Client: A lone tyrosine sits amid the glutamates of a largely helical site on my target, the conjugal transfer protein TraR from Candidatus Falkowbacteria.

The target sequence is: MFTQEFIQKMKERLLSEKQSVEEKLKELHSPEAPVDNPDEDDLANDAAEDIIEESSRAAYREILEKIDAALARVERGTYGICLKTGKEIPHEHLEQEPWAEERPPIPREL

My starting nanobody is: QVQLVESGGGMVQPGGSLRLSCAASGFTIYDSLISWVRRAPGKGPEWVSTIIIYGSYIDYADSVKGRFTISRDNAKNTLYLQMNSLKPEDTALYYCAKLDLSGGSKPIYWGQGTQVTVSS

Backbone model:
């Protein structure tokens, strides 16, 4: 099982990550930037920028949801337990992905 | 000065593999959101994959899931896109792009692109 010191470290990291993600989402929602104008400009350079901005918003929203769920698991005393199997998630994986809900899906190369 | 340089493109037959590289300078890829985007002939841009290295977020377009794998080498400050089981519809100019949210202006930095051609 995880020490209380490790759990507190991960909680602090989750809170720090949450603040960072919230600021990024705020920047991505700045005035008129997220409003898509699909008609005449969808096929141009604006479309490429819209794709990057939309994918970035989706990524940060998903991370934020996972951070909040992980913080809830810290409060319940279940942080670090794989949601599918009920077994411990490896410490190394949690250090790489503090909001992990399951064992690692894709190995890191190199 | 932020720079991204793609490489590793080429011609390959259907079913073949290629590994693209995105070498970064002027910033650390570890702290960055980086995407692969492709532009096929006569088509608009198409999202391929996004990675946020810090925090280990990776996602792929449905059209490439199971065939493409994004990875990195932090020591070389380089992102990779391993492309397996290539199809003619994967033919495109492939770019890596970085969205910078640190300054409020939200610039997107693009590389020059690397051409992938899949044909029999």
């Amino acid at each position: 099982m995880f020490t209380q010191e490790f759990i507190q470290k991960m909680k602090e990291r989750l809170l720090s990550e949450k603040q960072s993600v919230e600021e990024k989402l705020k920047e991505l929602h700045s005035p008129e930037a997220p409003v898509d104008n699909p008609d005449e400009d969808d096929l141009a350079n604006d479309a490429a920028e819209d794709i990057i901005e939309e994918s970035s918003r989706a990524a940060y929203r998903e991370i934020l949801e996972k951070i909040d769920a992980a913080l809830a698991r810290v409060e319940r005393g279940t942080y670090g337990i794989c949601l599918k199997t009920g077994k411990e998630i490896p410490h190394e994986h949690l250090e790489q992905e503090p909001w992990a809900e399951e064992r690692p899906p894709i190995p890191r190369e190199l | 000065q932020v720079q991204l340089v793609e490489s590793g493109g080429g011609m390959v037959q259907p079913g073949g593999s290629l590994r693209l590289s995105c070498a970064a300078s002027g910033f650390t890829i570890y702290d960055s959101l980086i995407s692969w985007v492709r532009r096929a002939p006569g088509k608009g841009p198409e999202w391929v994959s996004t990675i946020i290295i810090y925090g280990s977020y990776i996602d792929y377009a449905d059209s490439v899931k199971g065939r493409f794998t994004i990875s990195r080498d932090n020591a070389k400050n380089t992102l990779y896109l391993q492309m397996n089981s290539l199809k003619p519809e994967d033919t495109a100019l492939y770019y890596c792009a970085k969205l910078d949210l640190s300054g409020g202006s939200k610039p997107i930095y693009w590389g020059q692109g690397t051409q992938v051609t899949v044909s029999s």

Consultant: That tyrosine is target Y60, counting sequentially along each chain, as I also do for the nanobody. Every structure and outcome here is a computational prediction about the interface, and none is a measurement. Your starting sequence is our working design.

Client: Binder S56, in CDR2, rests against target E97. Give me a call on S56W: keep, cut, or indifferent?

Consultant: Indifferent; predicted binding is flat, so serine stays. Tryptophan still meets target E97 and also reaches W99, but that extra aromatic contact brings no evident benefit.

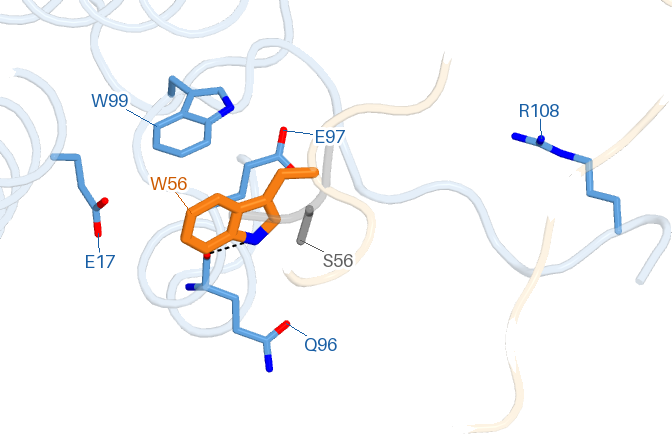
S56W near target E97 and W99, with the old side chain gray, the new one orange and target residues blue. Throughout, dashed lines are the polar contacts of just the one model drawn; a bond that most other predictions lack is treated as absent in the text.

Client: Binder K106, in CDR3, hydrogen-bonds to the backbone of target E27. Rate K106S as positive, negative, or null for affinity.

Consultant: Null, the prediction says. The short serine only grazes target E27, while binder I52 picks up target A59. The lysine's hydrogen bond may be worth little, since water can satisfy the same groups.

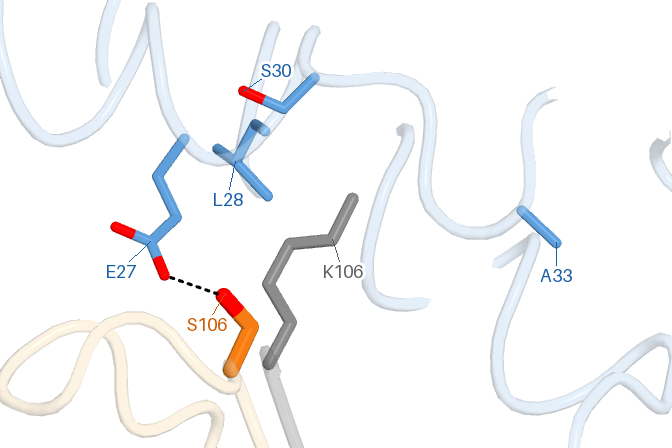
K106S beside target E27, L28 and S30.

Client: Binder L101, in CDR3, lies against target K24, L28 and Y60. Does L101K improve complementarity at the interface?

Consultant: No, modelled binding worsens. Lysine touches target E27 and L28 but leaves K24 and Y60. Binder K106 loses its backbone hydrogen bond and binder W110 loses target I52, although binder T50 gains a hydrogen bond to target S55. A positive charge probably sits poorly on this greasy patch beside target K24.

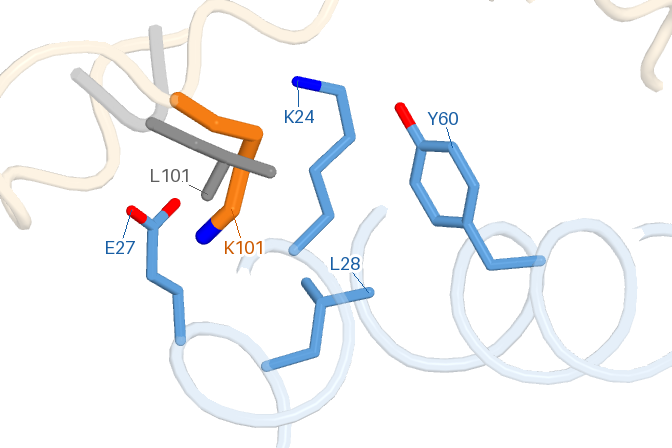
L101K among target K24, E27, L28 and Y60.

Client: Would ordering L101V, which shortens that same leucine, give me a better binder than I have now?

Consultant: No, an equivalent binder is expected. Valine holds target K24 and L28 but gives up Y60, and binder K106 now touches target L28. Since valine also loses the tyrosine, the trouble with lysine is more plausibly its charge or its disturbance of neighbours.

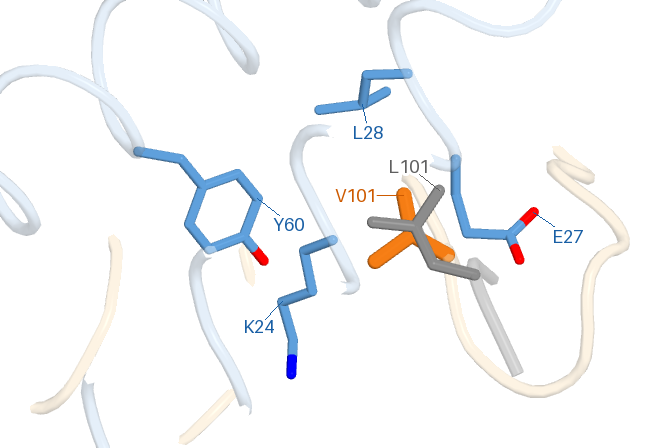
L101V among target K24, E27, L28 and Y60.

Client: Binder Y57, in CDR2, covers target A59, E62 and I63. True or false: the Y57E mutant would outperform the working design.

Consultant: False, it is predicted to underperform. Glutamate touches target E62 and I63 and forms a salt bridge with K66, while binder I52 and I53 gain target A59 and Y60 respectively. Those gains apparently cannot repay losing the ring and placing a negative charge beside target E62.

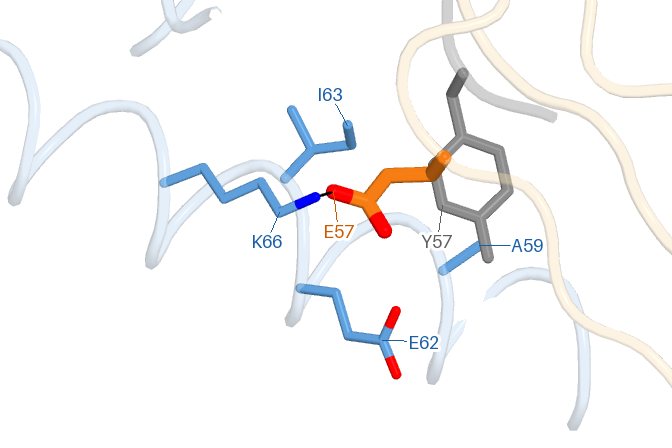
Y57E beside target A59, E62, I63 and K66.

Client: Binder I108, in CDR3, leans on target E49 and I52. Predict the direction in which I108V shifts affinity.

Consultant: Neither direction; computed affinity is about the same. Valine reaches both target residues, so the smaller branched side chain seems sufficient. Binder T50 gains a hydrogen bond to target S55 and binder K106 a salt bridge to target E53, with no net advantage.

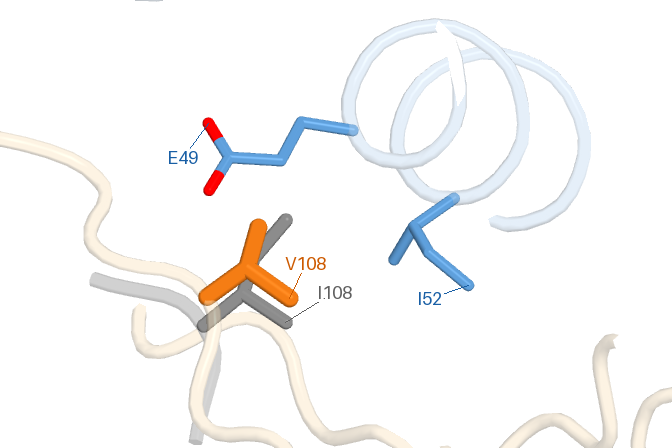
I108V against target E49 and I52.

Client: Binder L33, in CDR1, contacts target S56 and Y60. Is L33Q a keep, a cut, or indifferent?

Consultant: Indifferent; modelled binding is flat. Glutamine leaves target Y60 but stays against target S56 and hydrogen-bonds to it, and the bond from binder T50 to target S55 appears again. This looks like an even trade of nonpolar for polar contact.

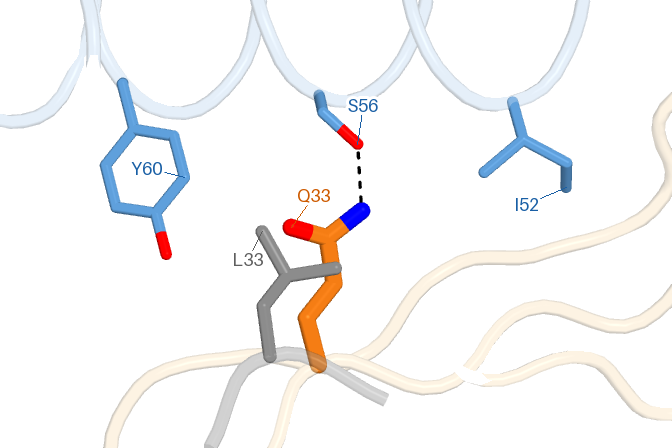
L33Q near target I52, S56 and Y60.

Client: Binder Y54, in CDR2, lies against target E17 and hydrogen-bonds to it. Is Y54F positive, negative, or null for affinity?

Consultant: Most likely null, going by the prediction. Phenylalanine has no hydroxyl for that bond but settles among target R13, E17 and W99. Elsewhere, binder T50 and S56 hydrogen-bond to target S55 and E97 respectively, and binder L101 reaches target E27. These contacts may offset the loss.

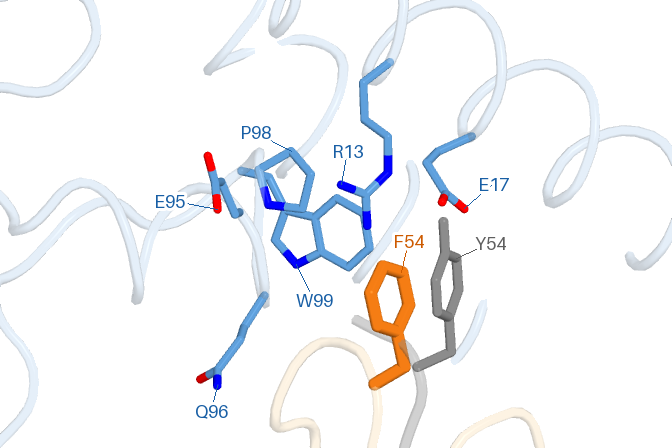
Y54F near target R13, E17 and W99.

Client: Binder L99, in CDR3, only brushes target L28, I52 and S56. Does L99Y improve the fit to the target?

Consultant: No, predicted binding is far worse. The mutant cannot be placed reliably on the target, so there are no contacts to explain the drop. One possibility is that the space holding leucine cannot take a rigid ring: light contact need not mean spare room.

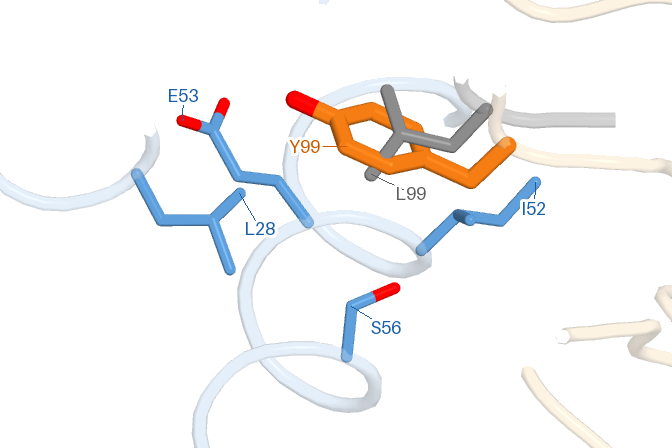
L99Y with target L28, I52, E53 and S56.

Client: Binder I52, in CDR2, sits against target Y60. Would ordering I52L get me a better binder?

Consultant: Yes, a better binder is predicted, and I52L enters the working design. Leucine keeps target Y60 and adds I63. Binder T50 and S56 gain hydrogen bonds to target S55 and E97, and binder Y54 meets target W99, while binder V37 loses target I52 and binder Y57 loses target I63. The side chains are the same size, so moving the branch outward probably suits this hydrophobic surface.

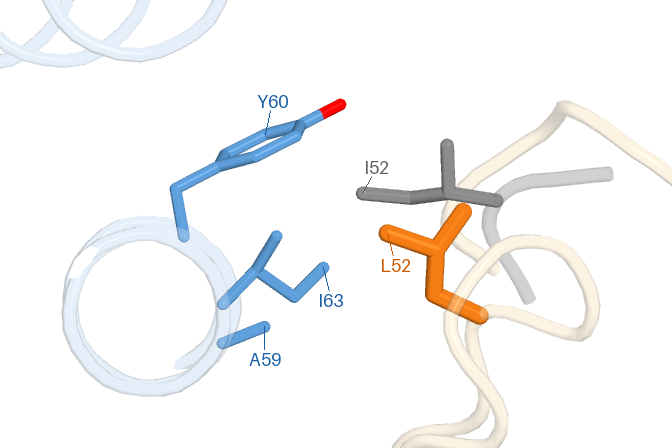
I52L beside target A59, Y60 and I63.

Client: Binder Y54 now touches target W99 while hydrogen-bonding to target E17. True or false: adding Y54R would outperform the working design.

Consultant: False, the two are expected to tie. Arginine forms a salt bridge with target E17, but leaves W99 and comes close to the positive R13. Attraction and repulsion may roughly cancel.

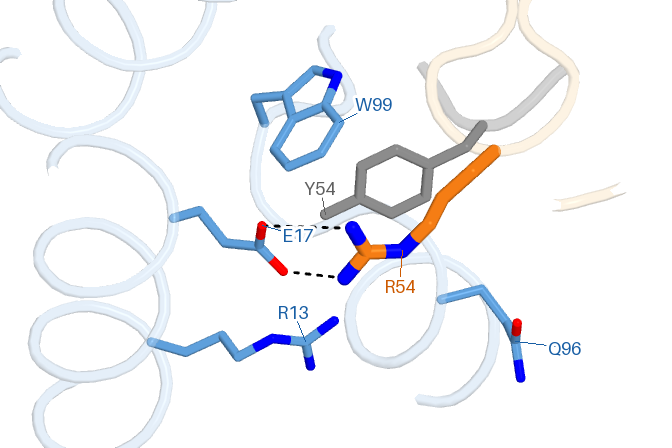
Y54R near target R13, E17 and W99.

Client: With I52L in place, binder K106 rests on target E27, hydrogen-bonds to the backbones of E27 and S30, and forms a salt bridge with E53. Which way does K106S shift affinity here?

Consultant: Neither way; predicted affinity holds. Serine gives up those bonds and hardly reaches target E27. Even this well-connected lysine seems dispensable, perhaps because immobilising it and stripping its water cost about what the bonds return.

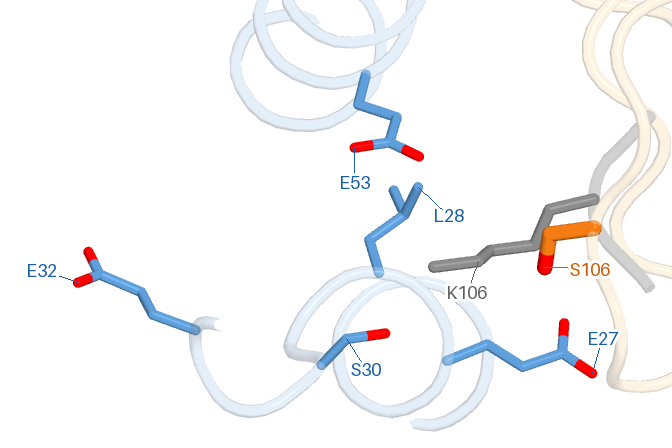
K106S with target E27, S30 and E53.

Client: Binder Y57 currently lies over target A58, A59 and E62. What is your call on Y57I: keep, cut, or indifferent?

Consultant: Cut; computed binding worsens. Isoleucine touches target A59, E62, I63 and K66, and binder K106 loses its salt bridge to target E53. With both a charged and a hydrophobic replacement falling short, I infer that tyrosine's broad, flat shape matters along this helix.

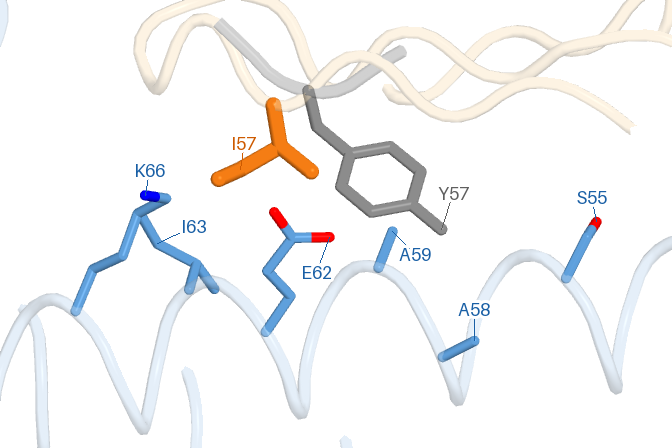
Y57I beside target A58, A59, E62, I63 and K66.

Client: Binder G55, in CDR2, makes only glancing contact with target I63, K66, E97 and W99. Rate G55Y as positive, negative, or null.

Consultant: Positive, by the prediction, so the working design becomes I52L/G55Y. Tyrosine nestles against target V21, I63 and W99 and hydrogen-bonds to E17. Binder Y57 regains target I63 and leaves A58, binder Y54 leaves target W99, and binder T50 loses its bond to target S55. The ring probably fills a hydrophobic hollow that glycine leaves empty, with a partner in reach for its hydroxyl.

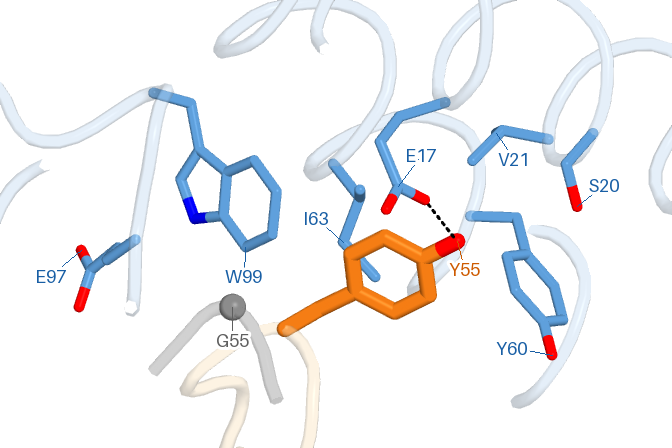
G55Y among target E17, V21, I63 and W99.

Client: Binder Y55 thus spans target E17, V21, I63 and W99. Does Y55V improve complementarity there?

Consultant: No, modelled binding is far worse. Valine retains target I63 and W99 but loses V21 and the hydrogen bond to E17, and binder Y54 no longer presses against target E17. Valine is probably too short, and its branching may also strain the loop.

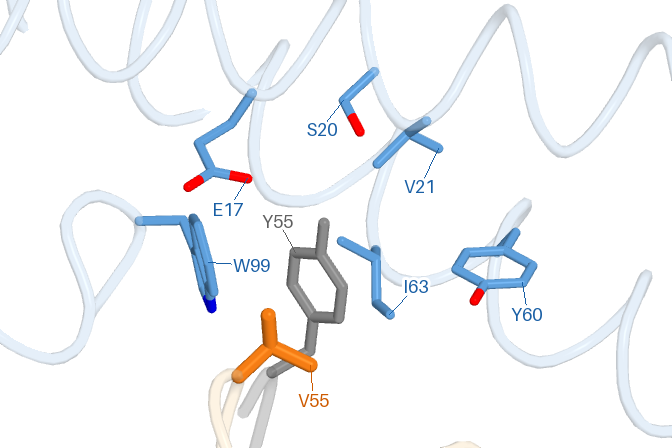
Y55V among target E17, V21, I63 and W99.

Client: Binder S105, in CDR3, has no consistent contact with the target. Would ordering S105R give me a better binder?

Consultant: No, the prediction is an equivalent one. Arginine finds no lasting partner either. A positive charge seems to offer little to an acidic site without being placed to pair with it.

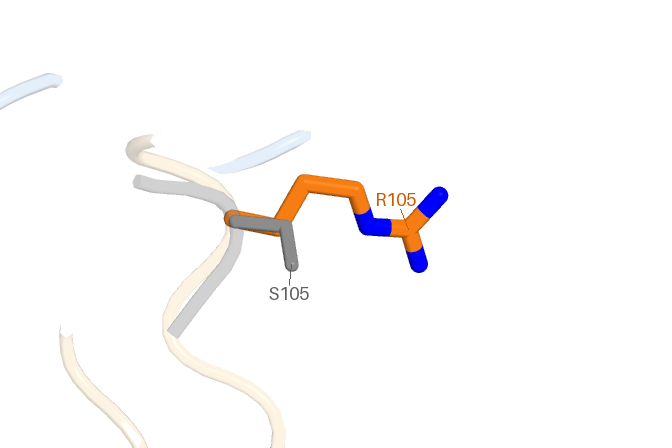
S105R, with no target residue close enough to be drawn.

Client: Binder L101 still rests on target K24, L28 and Y60. True or false: the L101I mutant would outperform the working design.

Consultant: False, a tie is predicted, and leucine stays. Isoleucine keeps those contacts and adds target E27. Taken with valine and lysine, this suggests that the patch wants an aliphatic side chain but tolerates different shapes.

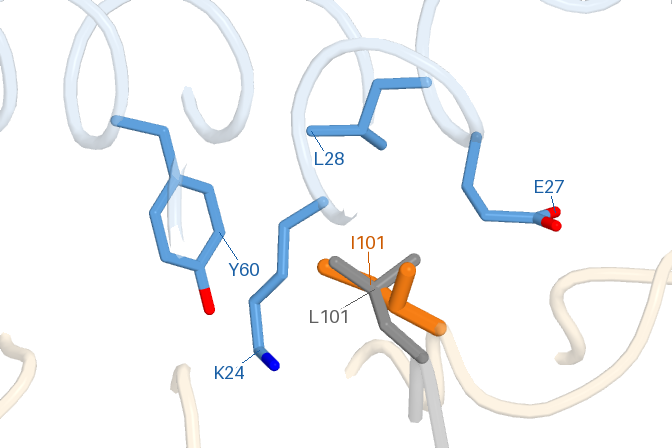
L101I among target K24, E27, L28 and Y60.

Client: Which design comes out best overall?

Consultant: I52L/G55Y, which is predicted to bind far better than the start and has a confidently modelled interface. Its sequence is: QVQLVESGGGMVQPGGSLRLSCAASGFTIYDSLISWVRRAPGKGPEWVSTILIYYSYIDYADSVKGRFTISRDNAKNTLYLQMNSLKPEDTALYYCAKLDLSGGSKPIYWGQGTQVTVSS

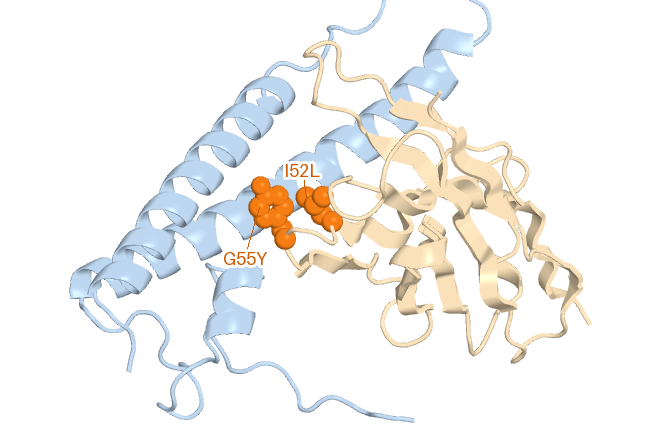
The whole final complex, with the target pale blue, the binder pale orange and the I52L/G55Y side chains as orange spheres.

Client: What does this target want from a binder?

Consultant: The predictions favor well-fitted hydrophobic and aromatic side chains in CDR2. That means leucine at binder 52 against target Y60, tyrosine at binder 55 reaching target V21, I63, W99 and E17, and tyrosine at binder 57 along target A59, E62 and I63. In CDR3 they favor aliphatic residues at binder 101, facing target K24 and L28, and accept isoleucine or valine at binder 108. Framework residues P45, W47 and W110 cover the target helix from A47 to S55, though no mutant tests them.

Binder positions 33, 54, 56, 105 and 106 tolerate the substitutions tried, without predicted gain. The changes to avoid are tyrosine at binder 99, lysine at 101, and giving up the ring at 55 or 57. Despite the site's many charged residues, the predictions favor shape and nonpolar fit over added charge.